Q: The target is UPF0102 protein COX08_04450 from Candidatus Beckwithbacteria.

Target sequence: MVQTIVMEKTLQNNNSSSNYNQKLGKDGEDIAKKLLLEKGFTFIDSNFSCNLGEIDLIFSHRITIIFVEVKTRTSNHLGNPEEAITKGKLSHLRKAAQFFLLKNPQYKNFQPRIDVVAIDLATKDVRHYEAVY

Starting nanobody, numbered sequentially: QVQLVESGGGSVQPGGSLRLSCVVSGYPLFVLNVGWFRQVPGKGLEWVSGIRPLLRTTYYADSVKGRFTISQDNAKNTVYLQMNSLKPEDTAMYYCAATKEVSMAREPFDYWGKGTQVTVSS

The predicted pose of the binder on its target:
Amino acid sequence: MVQTIVMEKTLQNNNSSSNYNQKLGKDGEDIAKKLLLEKGFTFIDSNFSCNLGEIDLIFSHRITIIFVEVKTRTSNHLGNPEEAITKGKLSHLRKAAQFFLLKNPQYKNFQPRIDVVAIDLATKDVRHYEAVY
Amino acid sequence: QVQLVESGGGSVQPGGSLRLSCVVSGYPLFVLNVGWFRQVPGKGLEWVSGIRPLLRTTYYADSVKGRFTISQDNAKNTVYLQMNSLKPEDTAMYYCAATKEVSMAREPFDYWGKGTQVTVSS
Repeated sequence: MVQTIVMEKTLQNNNSSSNYNQKLGKDGEDIAKKLLLEKGFTFIDSNFSCNLGEIDLIFSHRITIIFVEVKTRTSNHLGNPEEAITKGKLSHLRKAAQFFLLKNPQYKNFQPRIDVVAIDLATKDVRHYEAVY
Repeated sequence: QVQLVESGGGSVQPGGSLRLSCVVSGYPLFVLNVGWFRQVPGKGLEWVSGIRPLLRTTYYADSVKGRFTISQDNAKNTVYLQMNSLKPEDTAMYYCAATKEVSMAREPFDYWGKGTQVTVSS
């Protein structure tokens, strides 16, 4: 997966940009999933989507259910991942998380948590920020 | 395809040092779990050391702890095994191996190099 990451040095076409960003996001999600599995988290779901928003990855660990936002970049630095999530996107993420919990009552007593995994494919830097929201 | 090429083997006196290299091509190293194995003729494979780059963790067999150090250089897509205080019982063919899977240590590895010989003798 990661070896096929296509880093587009110059974007010349909106259609190319859209397909590139979709593949970049999927490669980043695969890396984040591997990282969290290696940490001993239990995988629940990926790419959960509803009218209220989207969740990239969903895991559990002990009595915590963890909703993960994956940020993937091709720059030389990641920046601050907390600052990269807009208030609007965070609102949609929280609403999608609430909807997921309603649809999955087996997790109703789990403590919800939002984590960020930030990935820079050019520098090969992978960072996991726990409970950032 | 993932390909692994070992180098840096050779002959050394007891107490000496060698550094093995494993160059990985066809896949980014920073998401691969890599292990070093060794084999004495007529014996089975023995796991020596491993690295999980995403967790930034390293692992060692008891027989080499304190003497061997595994490391990586993501820019060169290369894993190293620094072998210090070598003993005659370290004589073996050394292989690097890699897997894309989460499992570690003694788990099956999917990709293997051809090996590099290490000989420790007077």

Every structure and change in binding described here is a prediction, with nothing measured.

The first candidate carries Phe30Ile in the binder's CDR1 and Glu101Gln in CDR3. Phe30 rests against the target's Val2, Lys124 and Val126, and Glu101's backbone hydrogen-bonds to target Lys34. What happens?

A: Predicted affinity is lower than for the starting design, which stays the best so far. No reliable pose emerges. Isoleucine may cover less surface than the ring, and glutamine removes a negative charge near a lysine, but either could be responsible.

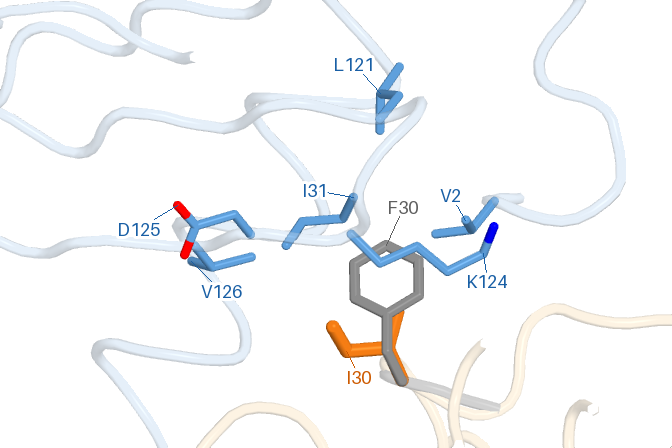
Phe30Ile near target Val2, Lys124 and Val126, with old side chains gray, new ones orange and target residues blue. These views use one predicted model apiece and draw its polar contacts as dashes; the text follows the consensus of the predictions, so the two can differ.

Q: What about Arg106Leu and Asp110Lys, at two CDR3 positions with no steady hold on the target?

A: This pair gives higher predicted affinity and is carried forward. Neither new residue makes a lasting contact, but the pose shifts and the binder's Arg52 gains a salt bridge with target Glu38. The benefit is probably indirect, perhaps through the shape of the loop.

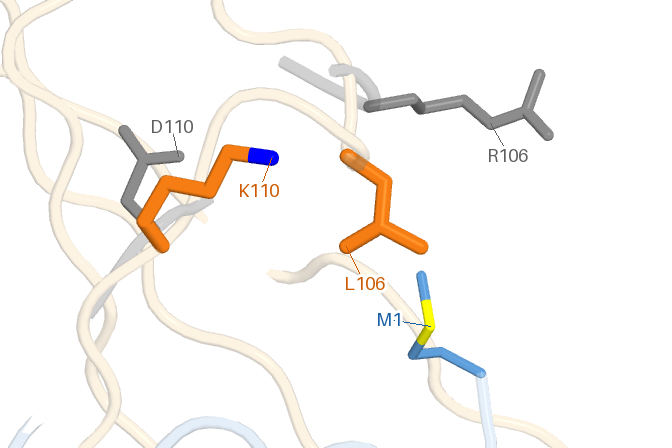
Asp110Lys and Arg106Leu, with target Met1.

Q: Next come Gly26Ile in CDR1 and Arg52Phe in CDR2. Gly26 now has no steady contact, while Arg52 forms that salt bridge with target Glu38.

A: Predicted affinity is much lower, with no dependable pose, so both are dropped. Phenylalanine cannot pair with a carboxylate, a likely cost, although replacing a flexible glycine could also strain CDR1.

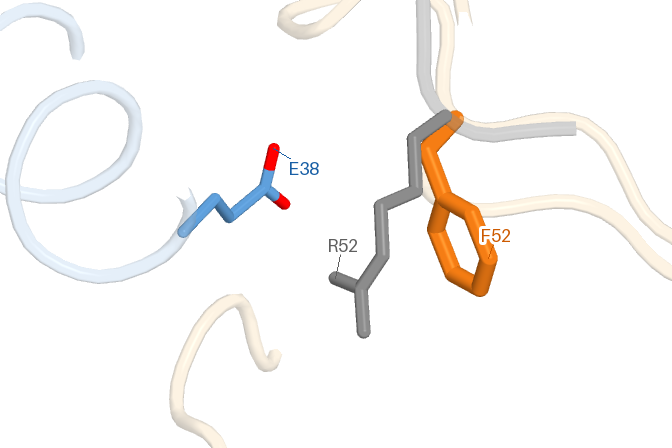
Arg52Phe beside target Glu38.

Q: The binder's Asn33, in CDR1, hydrogen-bonds to target Glu38. How does Asn33Ile fare alone?

A: It leaves predicted affinity far lower than in the best design so far, and Asn33 stays. The complex has no convincing arrangement. Isoleucine's side chain cannot donate a hydrogen bond, and this version of the binder may depend on that bond.

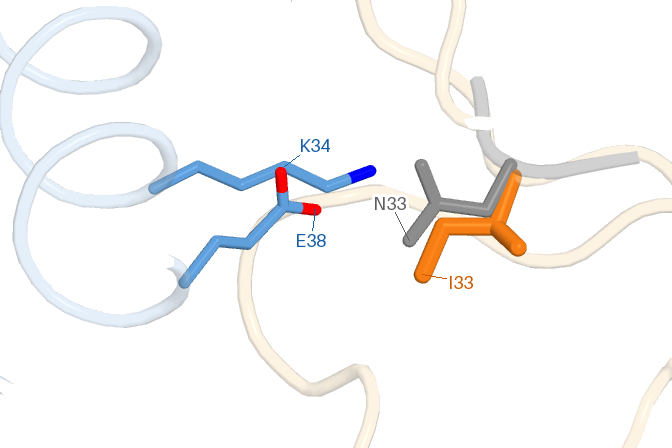
Asn33Ile with target Lys34 and Glu38.

Q: Another candidate combines Pro53Ala in CDR2 with Ser103Asp and Pro108Ser in CDR3. None of the old residues touches the target consistently. What is the result?

A: Predicted affinity is higher, making this the best design so far. The new residues form no steady contacts either. In a shifted pose, the binder's Leu55 gains packing against target Leu35, while its Arg56 loses a salt bridge with target Asp125. Removing two prolines may let the loops settle differently, though no single mutation can be credited.

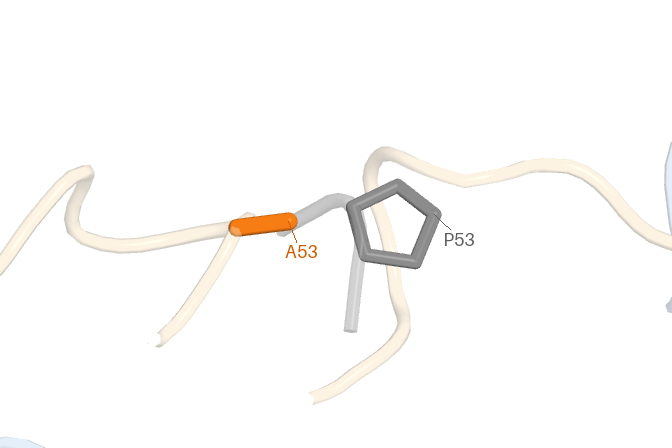
Pro53Ala, with no target residue near enough to show.

Q: Leu54, in the binder's CDR2, sits against the target's Lys34, Leu35 and Val126. What does Leu54Phe do?

A: Predicted affinity is much lower, and the leucine is retained. The candidate finds no well-defined pose. Leu54 lies where a target helix meets a strand, and a rigid aromatic ring probably fits that space poorly, even though it is hydrophobic too.

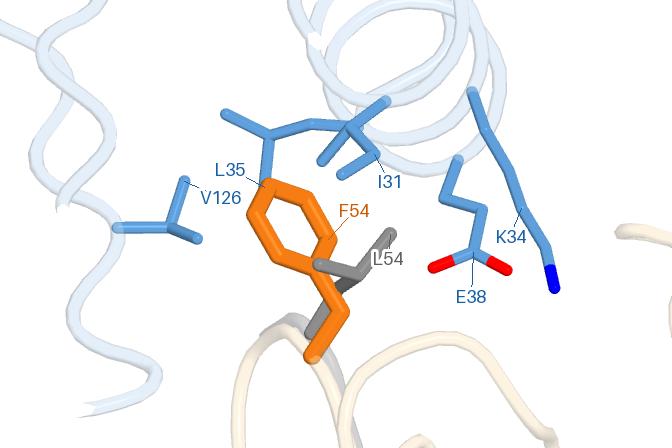
Leu54Phe among target Ile31, Lys34, Leu35, Glu38 and Val126.

Q: Consider Phe30Arg with Leu55Phe. Phe30 currently covers target Ile31, Lys124 and Val126, and Leu55 lies against target Leu35, Glu38 and Lys39.

A: The outcome is far lower predicted affinity, so neither is kept. The binder is modelled somewhere else: Arg30 packs against and hydrogen-bonds to target Asn109, and Phe55 meets target Arg94, Ala97, Pro112 and Ile114. The move suggests that the original site tolerates the pair poorly, perhaps because arginine brings positive charge near Lys124 or because the ring at 55 is too bulky.

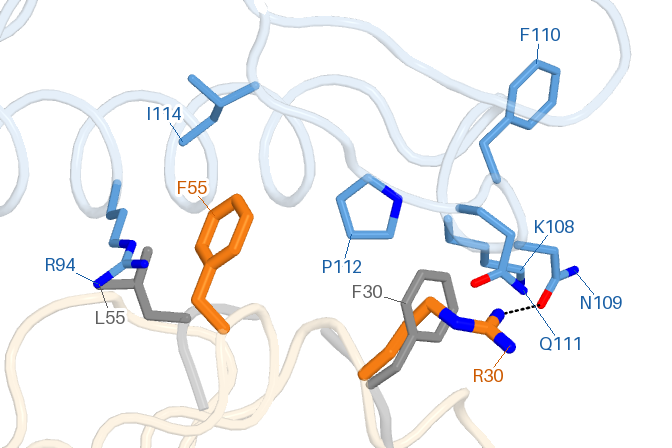
Phe30Arg and Leu55Phe, with target residues including Arg94, Asn109, Pro112 and Ile114.

Q: Asn33Ile comes up again, now on the binder carrying Ala53, Asp103 and Ser108. Asn33 still hydrogen-bonds to target Glu38. How does it go?

A: This time predicted affinity is higher, and Ile33 joins the best design so far. It packs against Glu38, the pose shifts, and the backbone of the binder's Lys100 loses its hydrogen bond to target Lys34. The three intervening mutations may have positioned the loops so that isoleucine can rest on the glutamate's carbon chain. The same mutation can have opposite predicted effects in different backgrounds.

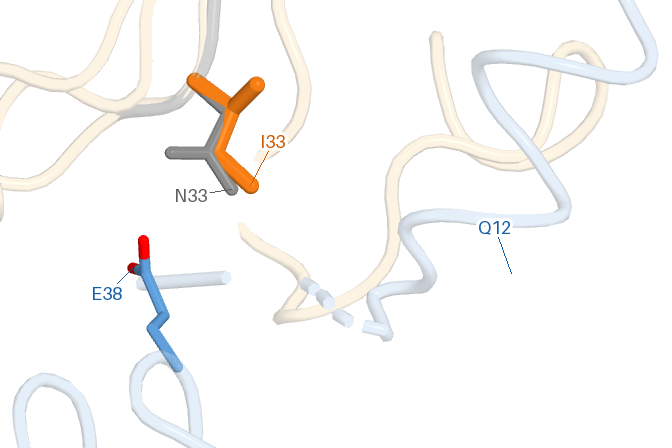
Asn33Ile with target Gln12 and Glu38.

Q: What of Phe30Gln with Val102Ser? Phe30 contacts target Ile31, Lys124 and Val126, while Val102 in CDR3 leans on target Leu37 and Glu38.

A: Predicted affinity is far lower, no trustworthy pose appears, and both are discarded. Each mutation puts a polar side chain in place of a hydrophobic one, plausibly weakening two patches of packing at once.

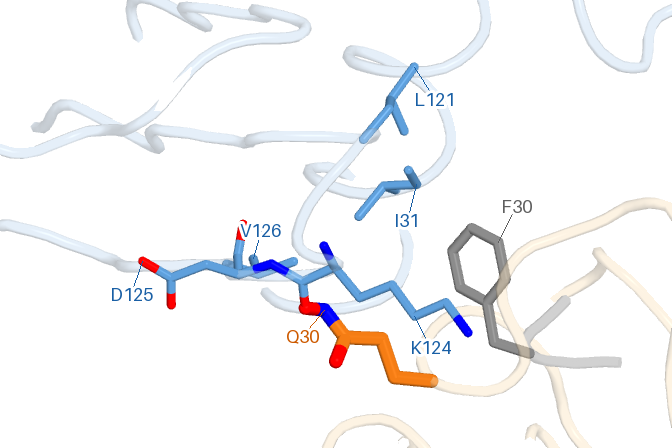
Phe30Gln near target Ile31, Lys124 and Val126.

Q: Now take the binder's Val34Ser in CDR1 with Glu101Asp. Val34 has no steady target contact, and Glu101 hydrogen-bonds through its backbone to target Lys34.

A: Together they give higher predicted affinity and become part of the best design so far. The pose shifts, Ser34 makes no lasting contact, and Asp101 keeps both the backbone bond and the negative charge. The contacts do not explain the gain.

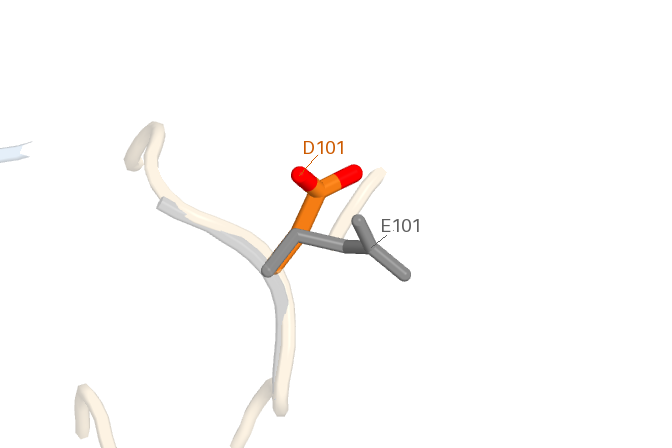
Glu101Asp, with no target residue within drawing range.

Q: The next candidate has Val31Leu, Ile33Asn and Val102Ser. The binder's Val31, in CDR1, touches target Ile31 and hydrogen-bonds through its backbone to target Lys34. Ile33 packs against target Glu38, and Val102 against Leu37 and Glu38.

A: Much lower predicted affinity rules this set out. In a shifted pose, Leu31 still touches target Ile31 but lacks the backbone bond, Asn33 hydrogen-bonds to Glu38 again, and Ser102 only grazes Glu38. The binder's Lys100 regains its backbone bond to Lys34 as Asp101 loses its own. The restored bonds apparently cannot offset the lost bonds and packing, though the three effects cannot be separated.

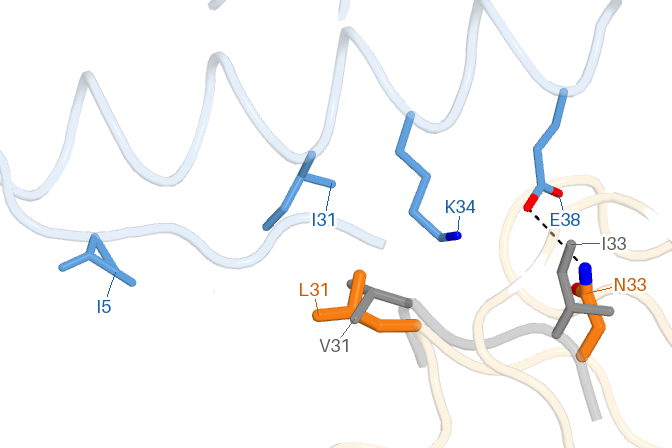
Val31Leu and Ile33Asn with target Ile5, Ile31, Lys34 and Glu38.

Q: How about Ile33Arg with Leu55Ala? Ile33 rests on target Glu38, and Leu55 on target Leu35, Glu38 and Lys39.

A: Predicted affinity is much lower, without a credible pose, and the best design so far is unchanged. Arginine might seem a natural partner for Glu38, but the binder's Arg52 already pairs with it, and a second could crowd the site. Alanine also removes most of the side chain that packs at 55.

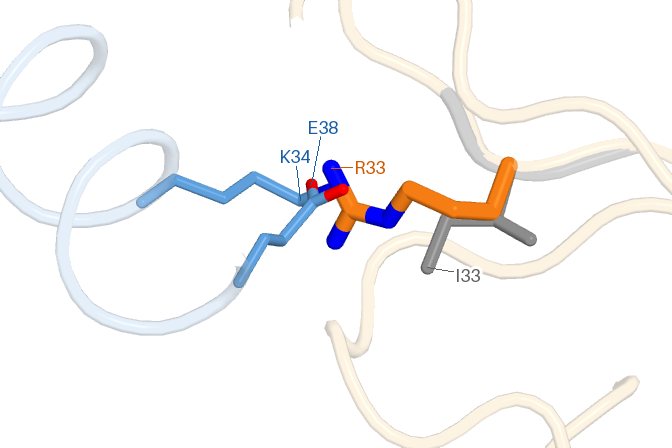
Ile33Arg near target Lys34 and Glu38.

Q: And Val31Tyr with Leu54Trp? The binder's Val31 meets target Ile31 and bonds through its backbone to Lys34, while Leu54 contacts target Lys34, Leu35 and Val126.

A: For this candidate predicted affinity is far lower, and it is set aside with no settled pose. Two large rings probably overfill spaces suited to smaller aliphatic side chains, consistent with Leu54Phe.

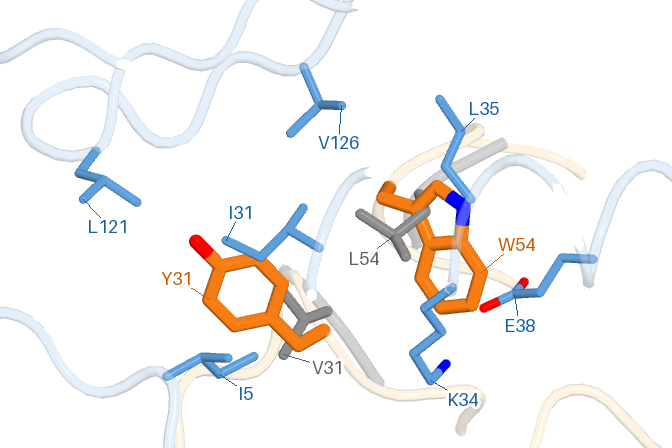
Leu54Trp and Val31Tyr, with target residues including Ile31, Lys34, Leu35 and Val126.

Q: Leu54Tyr is paired with Asp101Tyr. Leu54 packs against target Lys34, Leu35 and Val126, and Asp101's backbone bonds to that same lysine. What follows?

A: The pair yields much lower predicted affinity and is not kept. No pose is predicted with confidence. A ring at 54 is again a likely obstacle, and tyrosine at 101 adds bulk while removing a negative charge near Lys34.

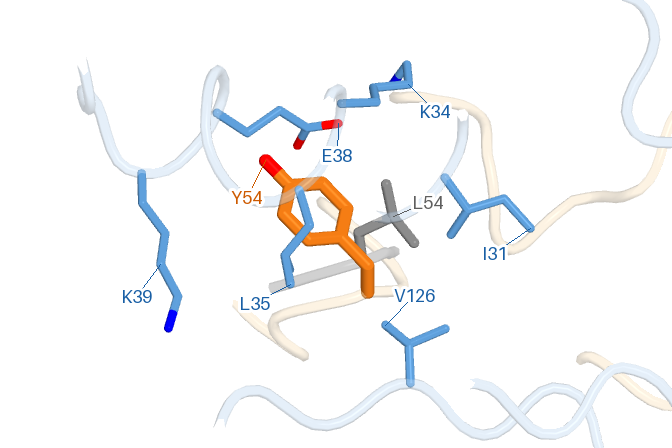
Leu54Tyr among target Ile31, Lys34, Leu35, Glu38, Lys39 and Val126.

Q: What happens with Phe30Tyr and Leu54Arg? Phe30 lies on target Ile31, Lys124 and Val126, and Leu54 on target Lys34, Leu35 and Val126.

A: Predicted affinity is far lower, the pose is unresolved, and neither mutation is adopted. Arginine is long and charged, probably a poor fit for a largely hydrophobic spot beside Lys34. Tyrosine adds only a hydroxyl, but its own effect is unknown.

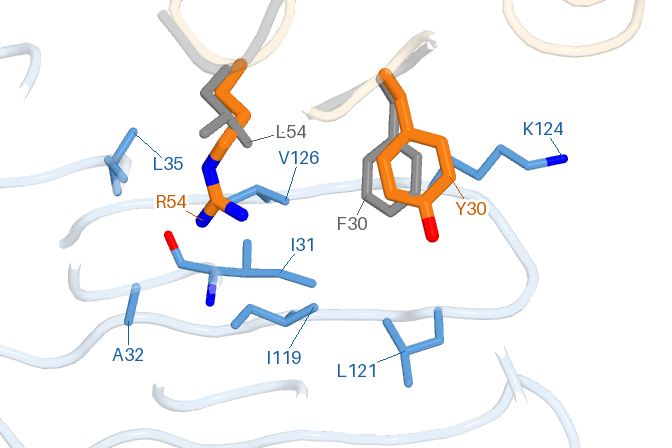
Phe30Tyr and Leu54Arg, with target residues including Ile31, Leu35, Lys124 and Val126.

Q: Which design is best overall?

A: It is the candidate that added Val34Ser and Glu101Asp, and it also carries Asn33Ile, Pro53Ala, Ser103Asp, Arg106Leu, Pro108Ser and Asp110Lys. Its predicted affinity is far higher than the starting design's, and its interface is confidently modelled.

Final sequence: QVQLVESGGGSVQPGGSLRLSCVVSGYPLFVLISGWFRQVPGKGLEWVSGIRALLRTTYYADSVKGRFTISQDNAKNTVYLQMNSLKPEDTAMYYCAATKDVDMALESFKYWGKGTQVTVSS

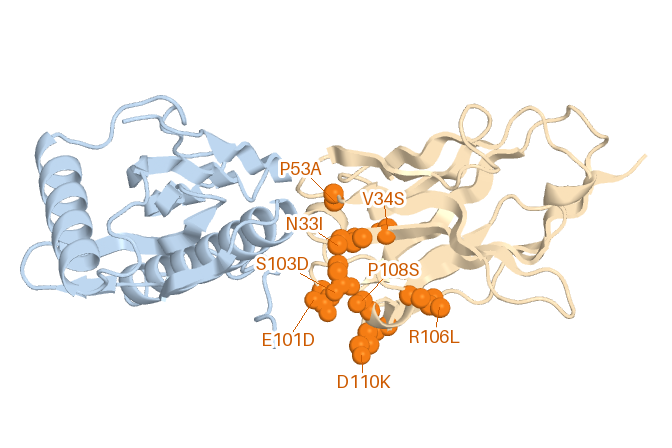
The whole final complex, with the target pale blue, the binder pale orange and side chains that differ from the start as orange spheres.

Q: What does this target want from a binder?

A: The predictions favor hydrophobic packing across the target's helical residues Ile31, Lys34, Leu35, Leu37, Glu38 and Lys39 and its strand residues Lys124 and Val126. The binder supplies phenylalanine at 30, valines at 31 and 102, and leucines at 54 and 55. Isoleucine at 33 is favored only after the changes at 53, 103 and 108.

Polar contacts complete the modelled interface. The binder's Arg52 pairs with target Glu38, and its Arg56 once more pairs with Asp125. The backbones of its Val31 and Asp101 bond to target Lys34, and its framework residue Asn74 rests against Lys124.

The clearest thing to avoid is a larger side chain at binder position 54. The predictions also disfavor replacing Phe30 or Arg52, enlarging Val31, resizing Leu55 and putting serine at 102, although those mutations appear only in combinations. They favor keeping these contact residues and varying nearby loop positions that do not touch the target, where most of the retained mutations lie.